# Mutational analysis of a minibinder against a GPW/gp25 family protein

A tryptophan in a loop marks one end of the binding site on this GPW/gp25 family protein from Hyphomicrobiales. From there the site runs across neighbouring strands and along a largely nonpolar helical face. The binder is a helical miniprotein of 77 residues. All structures described here, and all gains, losses and ties in binding, are computed rather than measured.

Target sequence, possibly a single domain of the protein: MADSTGFSALSPAEMREDFAHVQQSVRIILTTRIGTRVMRRDFGSAIPDLIDRRMTQANVLLLYAAAADALQRWEPRFSLRKASIEAMSVQGQIELRLEGIYYPRGHRGDWSVTQSRDVTVTFGVQGGRA

Starting binder: PPPDSSEIIFEQAMEILREIIREHPSDKQDEYRERADDIFERFRRVKRSDESAEDKDKEYRELIREIIEVAFEVEGQ

The predicted pose of the binder on its target:
């Protein structure tokens, strides 16, 4: 607890590898529609229900709040600080950029090691374009 | 204890709301500014309260929903 700062720090390479798992977790959480998992019906996010709406500033806020709520509940290693919509791709895909703080041991309640990280999650047209 | 994501996200949401209000001039613009100020005052009251972190988080999320409602109203929703 008080000696968490004396814990072995992860090397830069180890932190990058561990963060890849957090990235995948973030993607799964945000792309899973709430109600999809039978044994965990609250898992996921509201984003799949929102992503087809016109991206006004108000809709960006709504999508942003949905991301923050889902990540706070389901991924303790990533503390969201800001969300933004990147420019849409030519194919109509929407990229959500998530700026946050990575806590490698957040799932254990240890907040002593931190790194600023970004995650990009792509929504829309997946599997539906054909 | 971890940073409170809802507290930080509230501050960003409030910034965005004030920008939306500024960019949509109307005869109701002062009314919308007053509603934003009221939401911010209630946020400060929650922050000062003796409630648990979990209960504060619930209240922050409610205030964020109110920000979103005002934002849609300003944009004409």
């Amino acid at each position: 607890m008080a000696d968490s700062t004396g814990f072995s720090a992860l090397s830069p390479a180890e932190m990058r590898e561990d963060f890849a798992h957090v990235q995948q977790s973030v993607r799964i959480i945000l792309t899973t529609r709430i109600g999809t998992r039978v044994m965990r019906r609250d898992f996921g996010s509201a984003i799949p229900d929102l992503i087809d709406r016109r991206m006004t500033q108000a809709n960006v806020l709504l999508l942003y709040a949905a991301a923050a709520d889902a990540l706070q509940r389901w991924e303790p290693r990533f503390s969201l600080r800001k969300a933004s919509i990147e420019a849409m791709s030519v194919q109509g895909q929407i990229e959500l950029r998530l700026e946050g703080i990575y806590y490698p041991r957040g799932h254990r309640g240890d907040w002593s090691v931190t790194q600023s990280r970004d995650v990009t999650v792509t929504f829309g047209v997946q599997g539906g374009r054909a | 204890p971890p940073p409170d994501s809802s507290e930080i996200i509230f501050e960003q949401a409030m910034e965005i709301l004030r920008e939306i209000i500024r960019e949509h001039p109307s005869d109701k613009q002062d009314e919308y500014r007053e509603r934003a100020d009221d939401i911010f005052e209630r946020f400060r009251r929650v922050k000062r309260s003796d409630e648990s972190a979990e209960d504060k988080d619930k209240e922050y999320r409610e205030l964020i929903r109110e920000i979103i409602e005002v934002a849609f109203e300003v944009e004409g929703q």

In the starting model, the binder's N-terminal P2 and P3 lie against target W111 and Y103. Binder helix 1 lays I8, I9, Q12, I16 and I20 along a track from target R81 to Q57. Helix 3 covers target A58, L61 and L62 with I68, A71 and F72, and makes polar contacts through D57, R61 and E75. Each mutant is built on the running best, initially this design, and compared with it.

(1) The Q12→K, I67→R mutant, set against the running best, is a weaker predicted binder. In helix 1, Q12 rests against target Y64, whereas the lysine only grazes it. In helix 3, R67 forms a salt bridge with target D69. The binder shifts, gaining some contacts but losing those of I8 with target R81, I9 with L80 and I20 with Q57. The new ion pair apparently does not pay for this rearrangement.

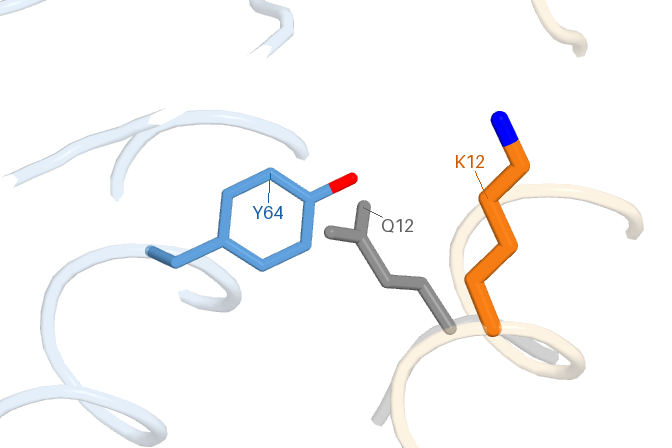
Q12→K beside target Y64, with the old binder laid onto the new pose; close-ups show the old side chain in gray, the new one in orange and target residues in blue. In every panel, a dashed line is a polar contact in that particular model; the discussion ignores those that don't recur across predictions.

(2) Computationally, the binder carrying P2→V and E23→H binds less favorably than the running best. Valine keeps the proline's contact with target W111. At binder position 23, in helix 1, a marginal contact with target Q57 disappears. These small differences do not explain the decline.

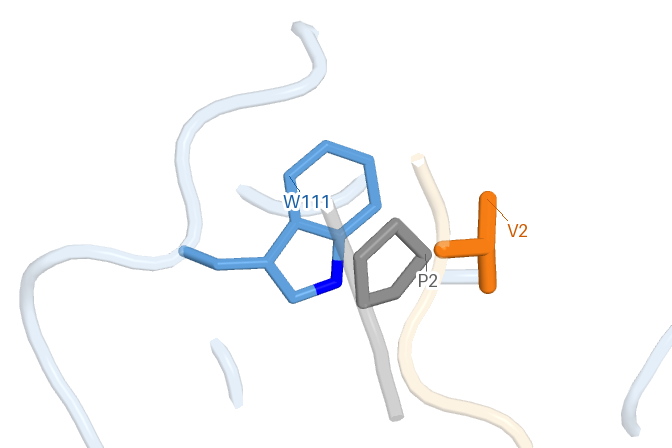
P2→V beside target W111.

(3) Introducing P2→I gives no shift in predicted binding. The isoleucine reaches target Y103 as well as W111, so extra nonpolar contact at this loop position does not appear to be enough for a gain. The starting design is retained.

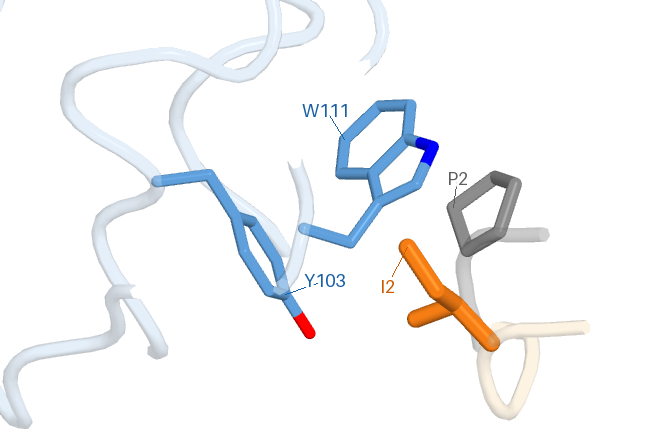
P2→I with target Y103 and W111.

(4) The Q12→T, F72→H mutant is predicted to bind about as well as the running best. Threonine still lies against target Y64. In helix 3, histidine preserves the phenylalanine's contacts with target A58 and L62 and hydrogen-bonds to N59, as suits a polar ring at the rim of a nonpolar patch. Binder E23 gains a hydrogen bond to target Q57, while I9 leaves target L80. Neither mutation is kept.

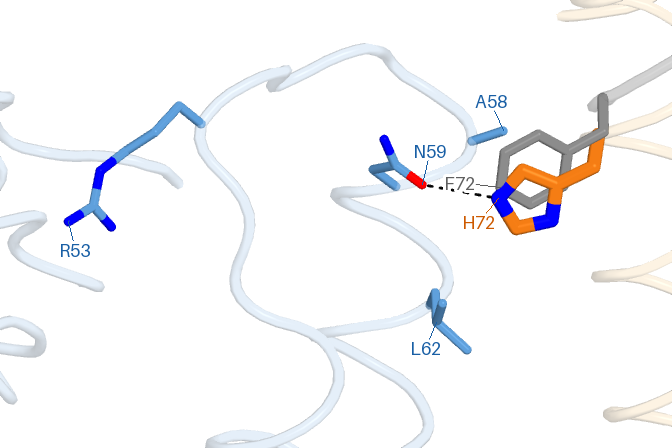
F72→H with target R53, A58, N59 and L62.

(5) In the computation, the binder carrying A13→D and A71→F binds far less favorably than the running best. No reliable placement on the target emerges. Beforehand, binder A13 sits just within reach of target L61, and A71 fits against target A58. A charge beside the leucine or a large ring in the alanine's place could each disrupt the fit, and this mutant cannot separate them.

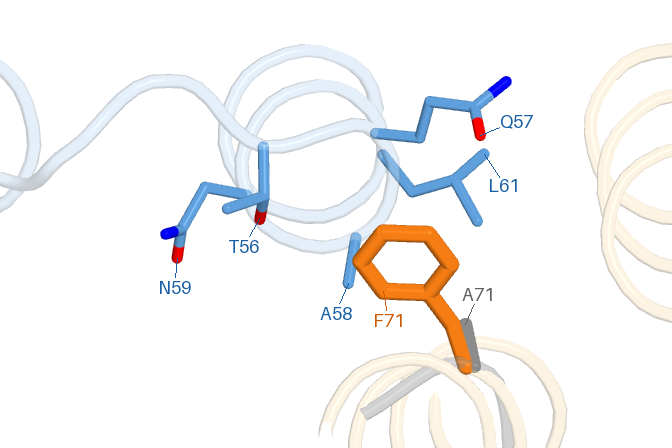
A71→F, laid onto the earlier design's pose, with target T56, Q57, A58, N59 and L61.

(6) Introducing R61→V brings a decline in predicted binding. The arginine in helix 3 forms a salt bridge with target D69, whereas the short, uncharged valine makes no lasting contact with the target. Binder P2 picks up target Y103 without making up the loss. Because the mutation stands alone, it is good evidence for the value of the ion pair.

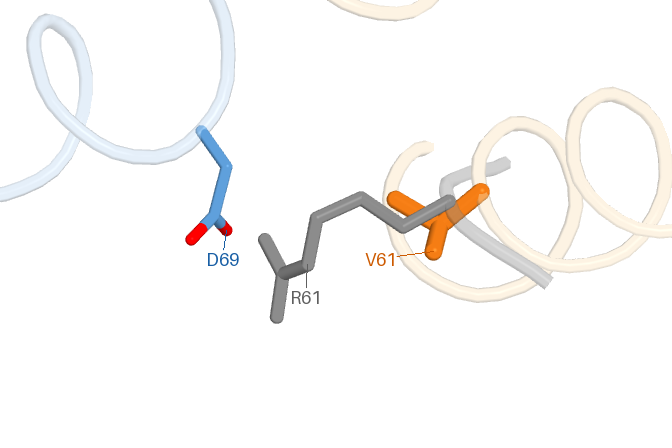
R61→V opposite target D69.

(7) The A71→M, E75→A mutant is a much weaker predicted binder than the running best. The model cannot settle on a binding arrangement. Binder E75 had hydrogen-bonded to target T56 and to the backbone of Q57 and A58, where a target helix begins. Exposed backbone NH groups at a helix start suit a carboxylate, which alanine lacks. Methionine may also crowd target A58.

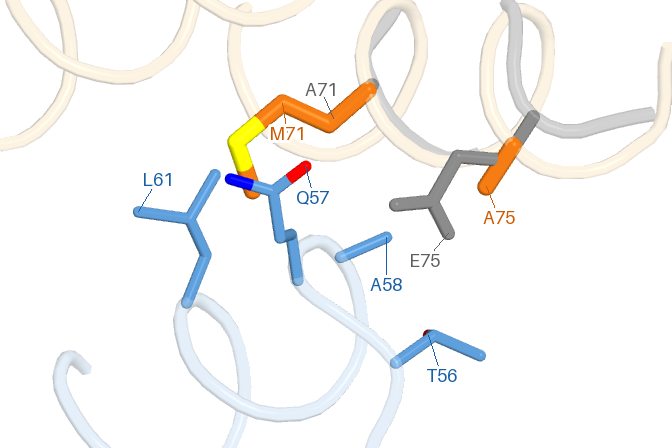
E75→A and A71→M, laid onto the earlier design's pose, with target T56, Q57, A58 and L61.

(8) Computationally, the binder carrying P1→L and I68→M compares unfavorably with the running best. Binder residue 1 only brushes target W111 in either form, and M68 meets target L61 and L62 just as I68 does. The stiffer, branched isoleucine may fit these leucines better, but the contacts themselves offer no explanation.

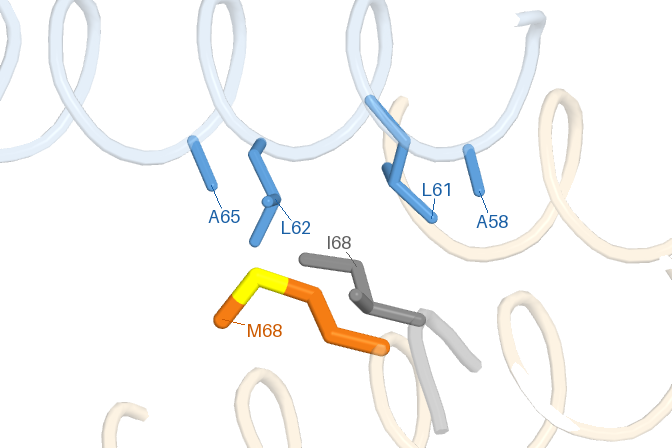
I68→M with target A58, L61, L62 and A65.

(9) Introducing P2→L and E75→T causes a large decline in predicted binding. The complex has no dependable geometry. Since the similar isoleucine is tolerated beside target W111 in mutant 3, suspicion falls on binder position 75. Threonine can hydrogen-bond, but it has neither the charge nor the reach that glutamate brings to the backbone of target Q57 and A58.

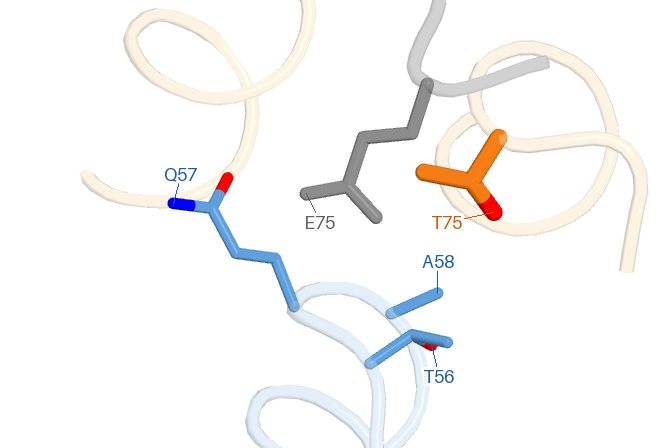
E75→T with target T56, Q57 and A58.

(10) The P3→V, S6→N mutant is a stronger predicted binder than the running best. Valine gives up the proline's contact with target Y103, and binder residue 6, in helix 1, remains at the fringe of target Q72. The gains lie next door, where binder P1 settles against target W111 and P2 against Y103. Removing a proline may let the terminus lie more comfortably, although neither mutation can be credited alone. Both are carried forward.

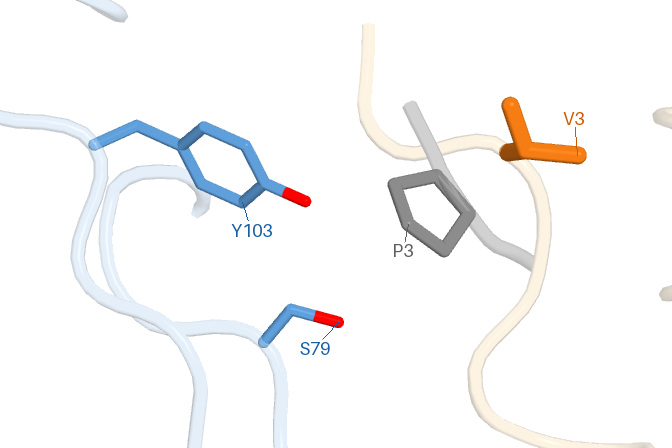
P3→V with target S79 and Y103.

(11) Computationally, the binder carrying P2→R binds more favorably than the running best. Arginine keeps the contacts with target Y103 and W111, adds P76 and hydrogen-bonds to the backbone of Q72. Its long side chain can both lie against rings and donate hydrogen bonds. Binder V3 now meets target I101 and bonds through its backbone to S79 and Y103, which proline, lacking an NH, is less equipped to do. These gains seem to outweigh the lost contacts of binder P1 with target W111 and binder D57 with target Q72. R2 joins the running best.

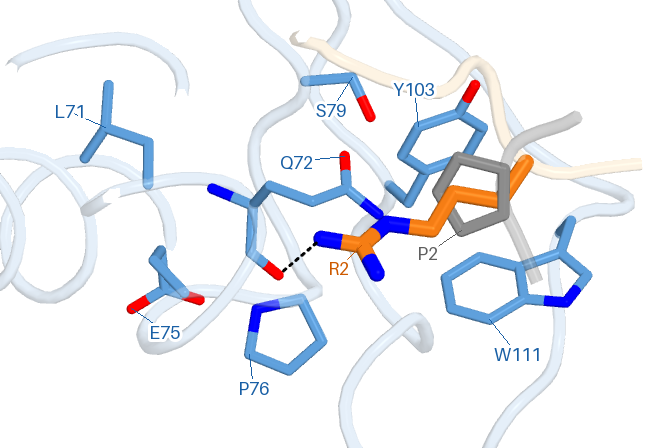
P2→R with target L71, Q72, E75, P76, S79, Y103 and W111.

(12) Introducing V3→M and R61→E produces a steep decline in predicted binding. Methionine retains neither the valine's backbone bonds nor its contact with target I101. Glutamate puts a negative charge close to target D69, turning attraction into likely repulsion. Binder R2 and S5 also lose their hydrogen bonds to target Q72, and S5 leaves A68. Both mutations plausibly contribute.

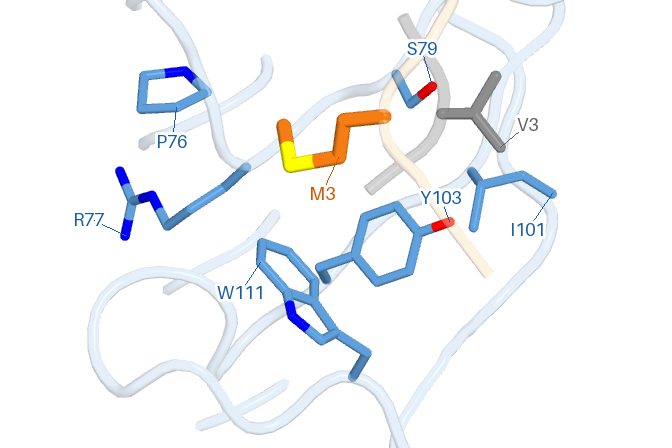
V3→M with target P76, R77, S79, I101, Y103 and W111.

(13) The E23→R mutant, set against the running best, is an equivalent binder in the prediction. Both side chains only skim target Q57, so this binder position is probably too peripheral for a charge reversal to matter. E23 stays.

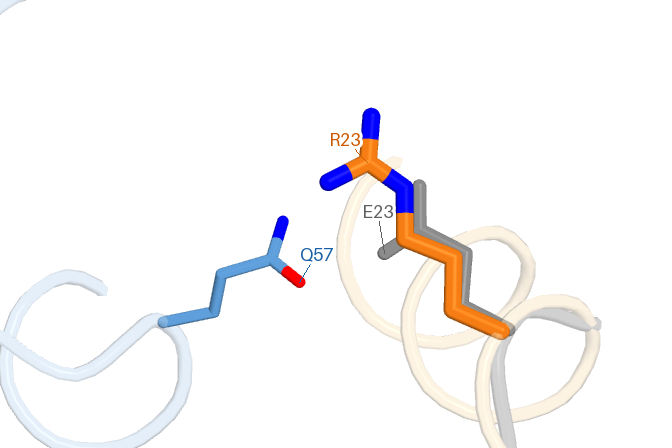
E23→R near target Q57.

(14) Computationally, the binder carrying I8→V and A13→N compares favorably with the running best. In helix 1, the smaller valine keeps target R81 and adds L80, while binder I9 loses a contact with target K82. Asparagine turns the alanine's glancing approach to target L61 into full contact and a hydrogen bond to its backbone. A neutral amide can donate such a bond, unlike the aspartate of mutant 5. Both mutations are carried forward, their separate contributions unresolved.

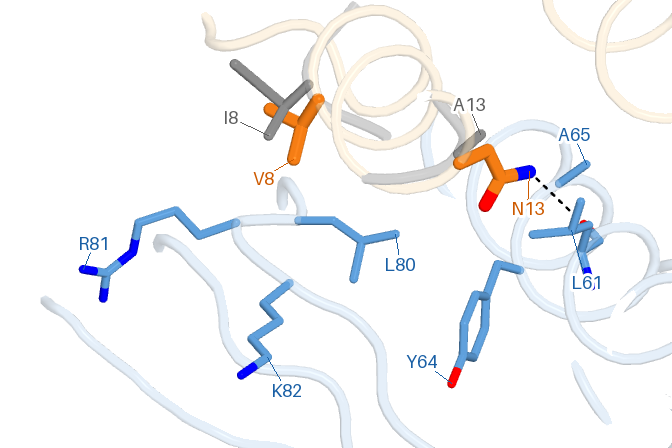
I8→V and A13→N with target L61, Y64, A65, L80, R81 and K82.

(15) Introducing S5→Y leads to a large decline in predicted binding. Near the start of helix 1, serine nestles against target A68 and L80, bonding to the L80 backbone and, through its own backbone, to Q72. Tyrosine spreads onto target L71 and S79 and bonds to the F78 backbone, but loses the serine's hydrogen bonds. Binder D57 regains target Q72, while R2 leaves P76 and V3 leaves S79. The ring probably pries the N-terminal segment from its seat.

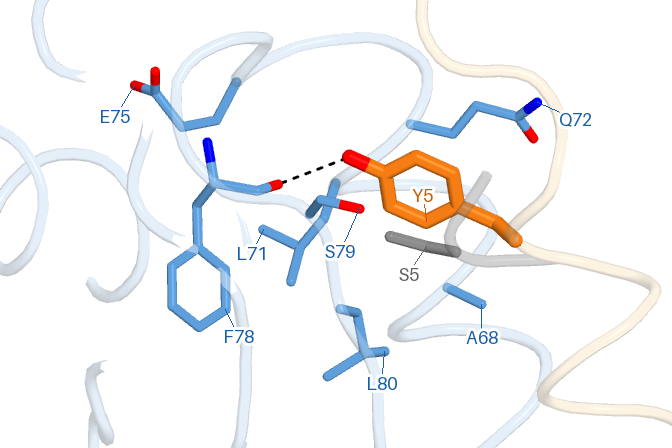
S5→Y with target A68, L71, Q72, E75, F78, S79 and L80.

(16) The S5→P mutant is a weaker predicted binder than the running best. Proline fits against target A68, Q72 and L80, but has no hydroxyl or backbone NH with which to make the serine's bonds. Binder R2 switches its backbone partner from target Q72 to P76, and V3 loses side-chain contact with S79 and I101. Together with mutant 15, this suggests that binder position 5 needs both small size and hydrogen bonding.

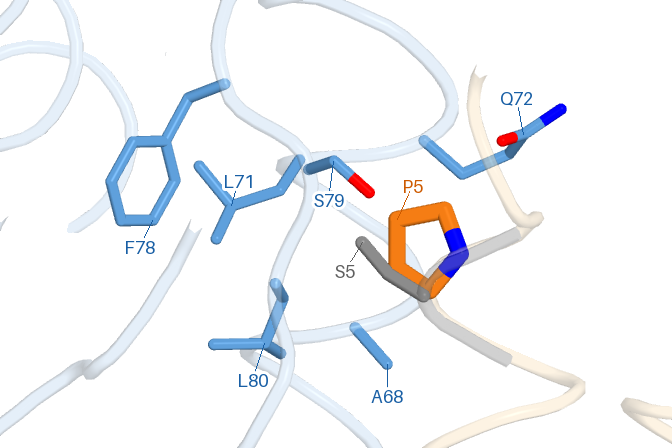
S5→P with target A68, L71, Q72, F78, S79 and L80.

(17) Computationally, the binder carrying I64→V and E75→D binds comparably to the running best. In helix 3, V64 makes fuller contact with target A65 than the isoleucine does. The shorter aspartate loses the bonds to the target Q57 and A58 backbone and only just reaches T56 and A58. Those bonds are therefore not indispensable here: a nearby negative charge may suffice, or V64 may compensate. Neither mutation is kept.

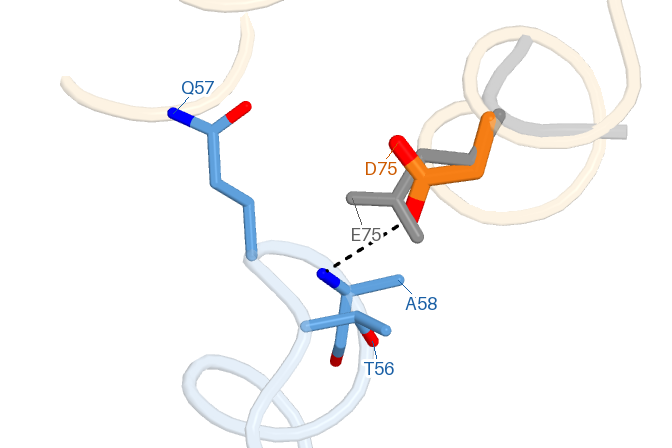
E75→D with target T56, Q57 and A58.

(18) Introducing Q12→D and E75→A gives a sharp decline in predicted binding. No trustworthy complex is obtained. Binder Q12 had lain against target Y64 and bonded to the A83 backbone, a role that the short, charged aspartate is unlikely to fill. Every mutant without an acid at binder position 75 loses its placement in this way, which implicates that charge, although each carries a second mutation.

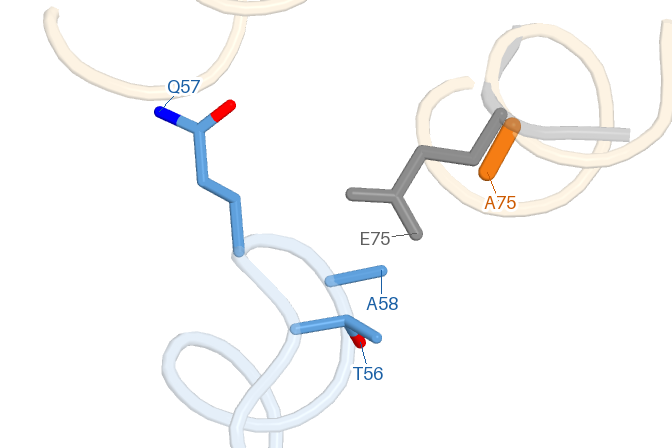
E75→A, laid onto the earlier design's pose, with target T56, Q57 and A58.

The best design overall is mutant 14, which differs from the start by P2→R, P3→V, S6→N, I8→V and A13→N. It is predicted to bind far better than the starting design, with a confidently modelled interface in which binder N6 now meets target A68 and bonds to the D69 backbone.

Final binder: PRVDSNEVIFEQNMEILREIIREHPSDKQDEYRERADDIFERFRRVKRSDESAEDKDKEYRELIREIIEVAFEVEGQ

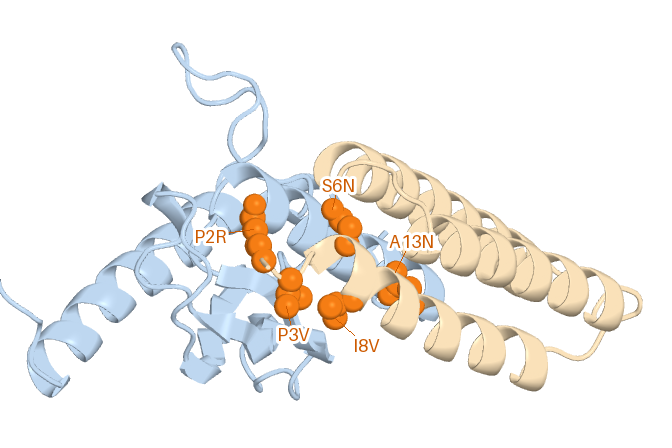
The final complex, with the target in pale blue, the binder in pale orange and side chains that differ from the start as orange spheres.

Against this target, the predictions favor a binder whose N-terminal segment is held by hydrogen bonds as well as nonpolar contact. That means arginine at position 2 beside target W111 and Q72, valine at 3 along target S79 and I101, and serine at 5 against target L80. In helix 1, they favor compact nonpolar residues at 8, 9 and 16 over target L80, Y64 and L61, an uncharged residue at 12, and asparagine at 6 and 13, though these asparagines and V8 are assessed only in paired mutations. In helix 3, they favor arginine at 61 facing target D69, isoleucine at 68, alanine at 71, a ring at 72 and an acid at 75 near the helix start at target Q57 and A58. They argue most directly against tyrosine or proline at binder position 5 and loss of the positive charge at 61. On the evidence of paired mutations, they also argue against bulk at 71, charge at 12 or 13, and removal of the acid at 75.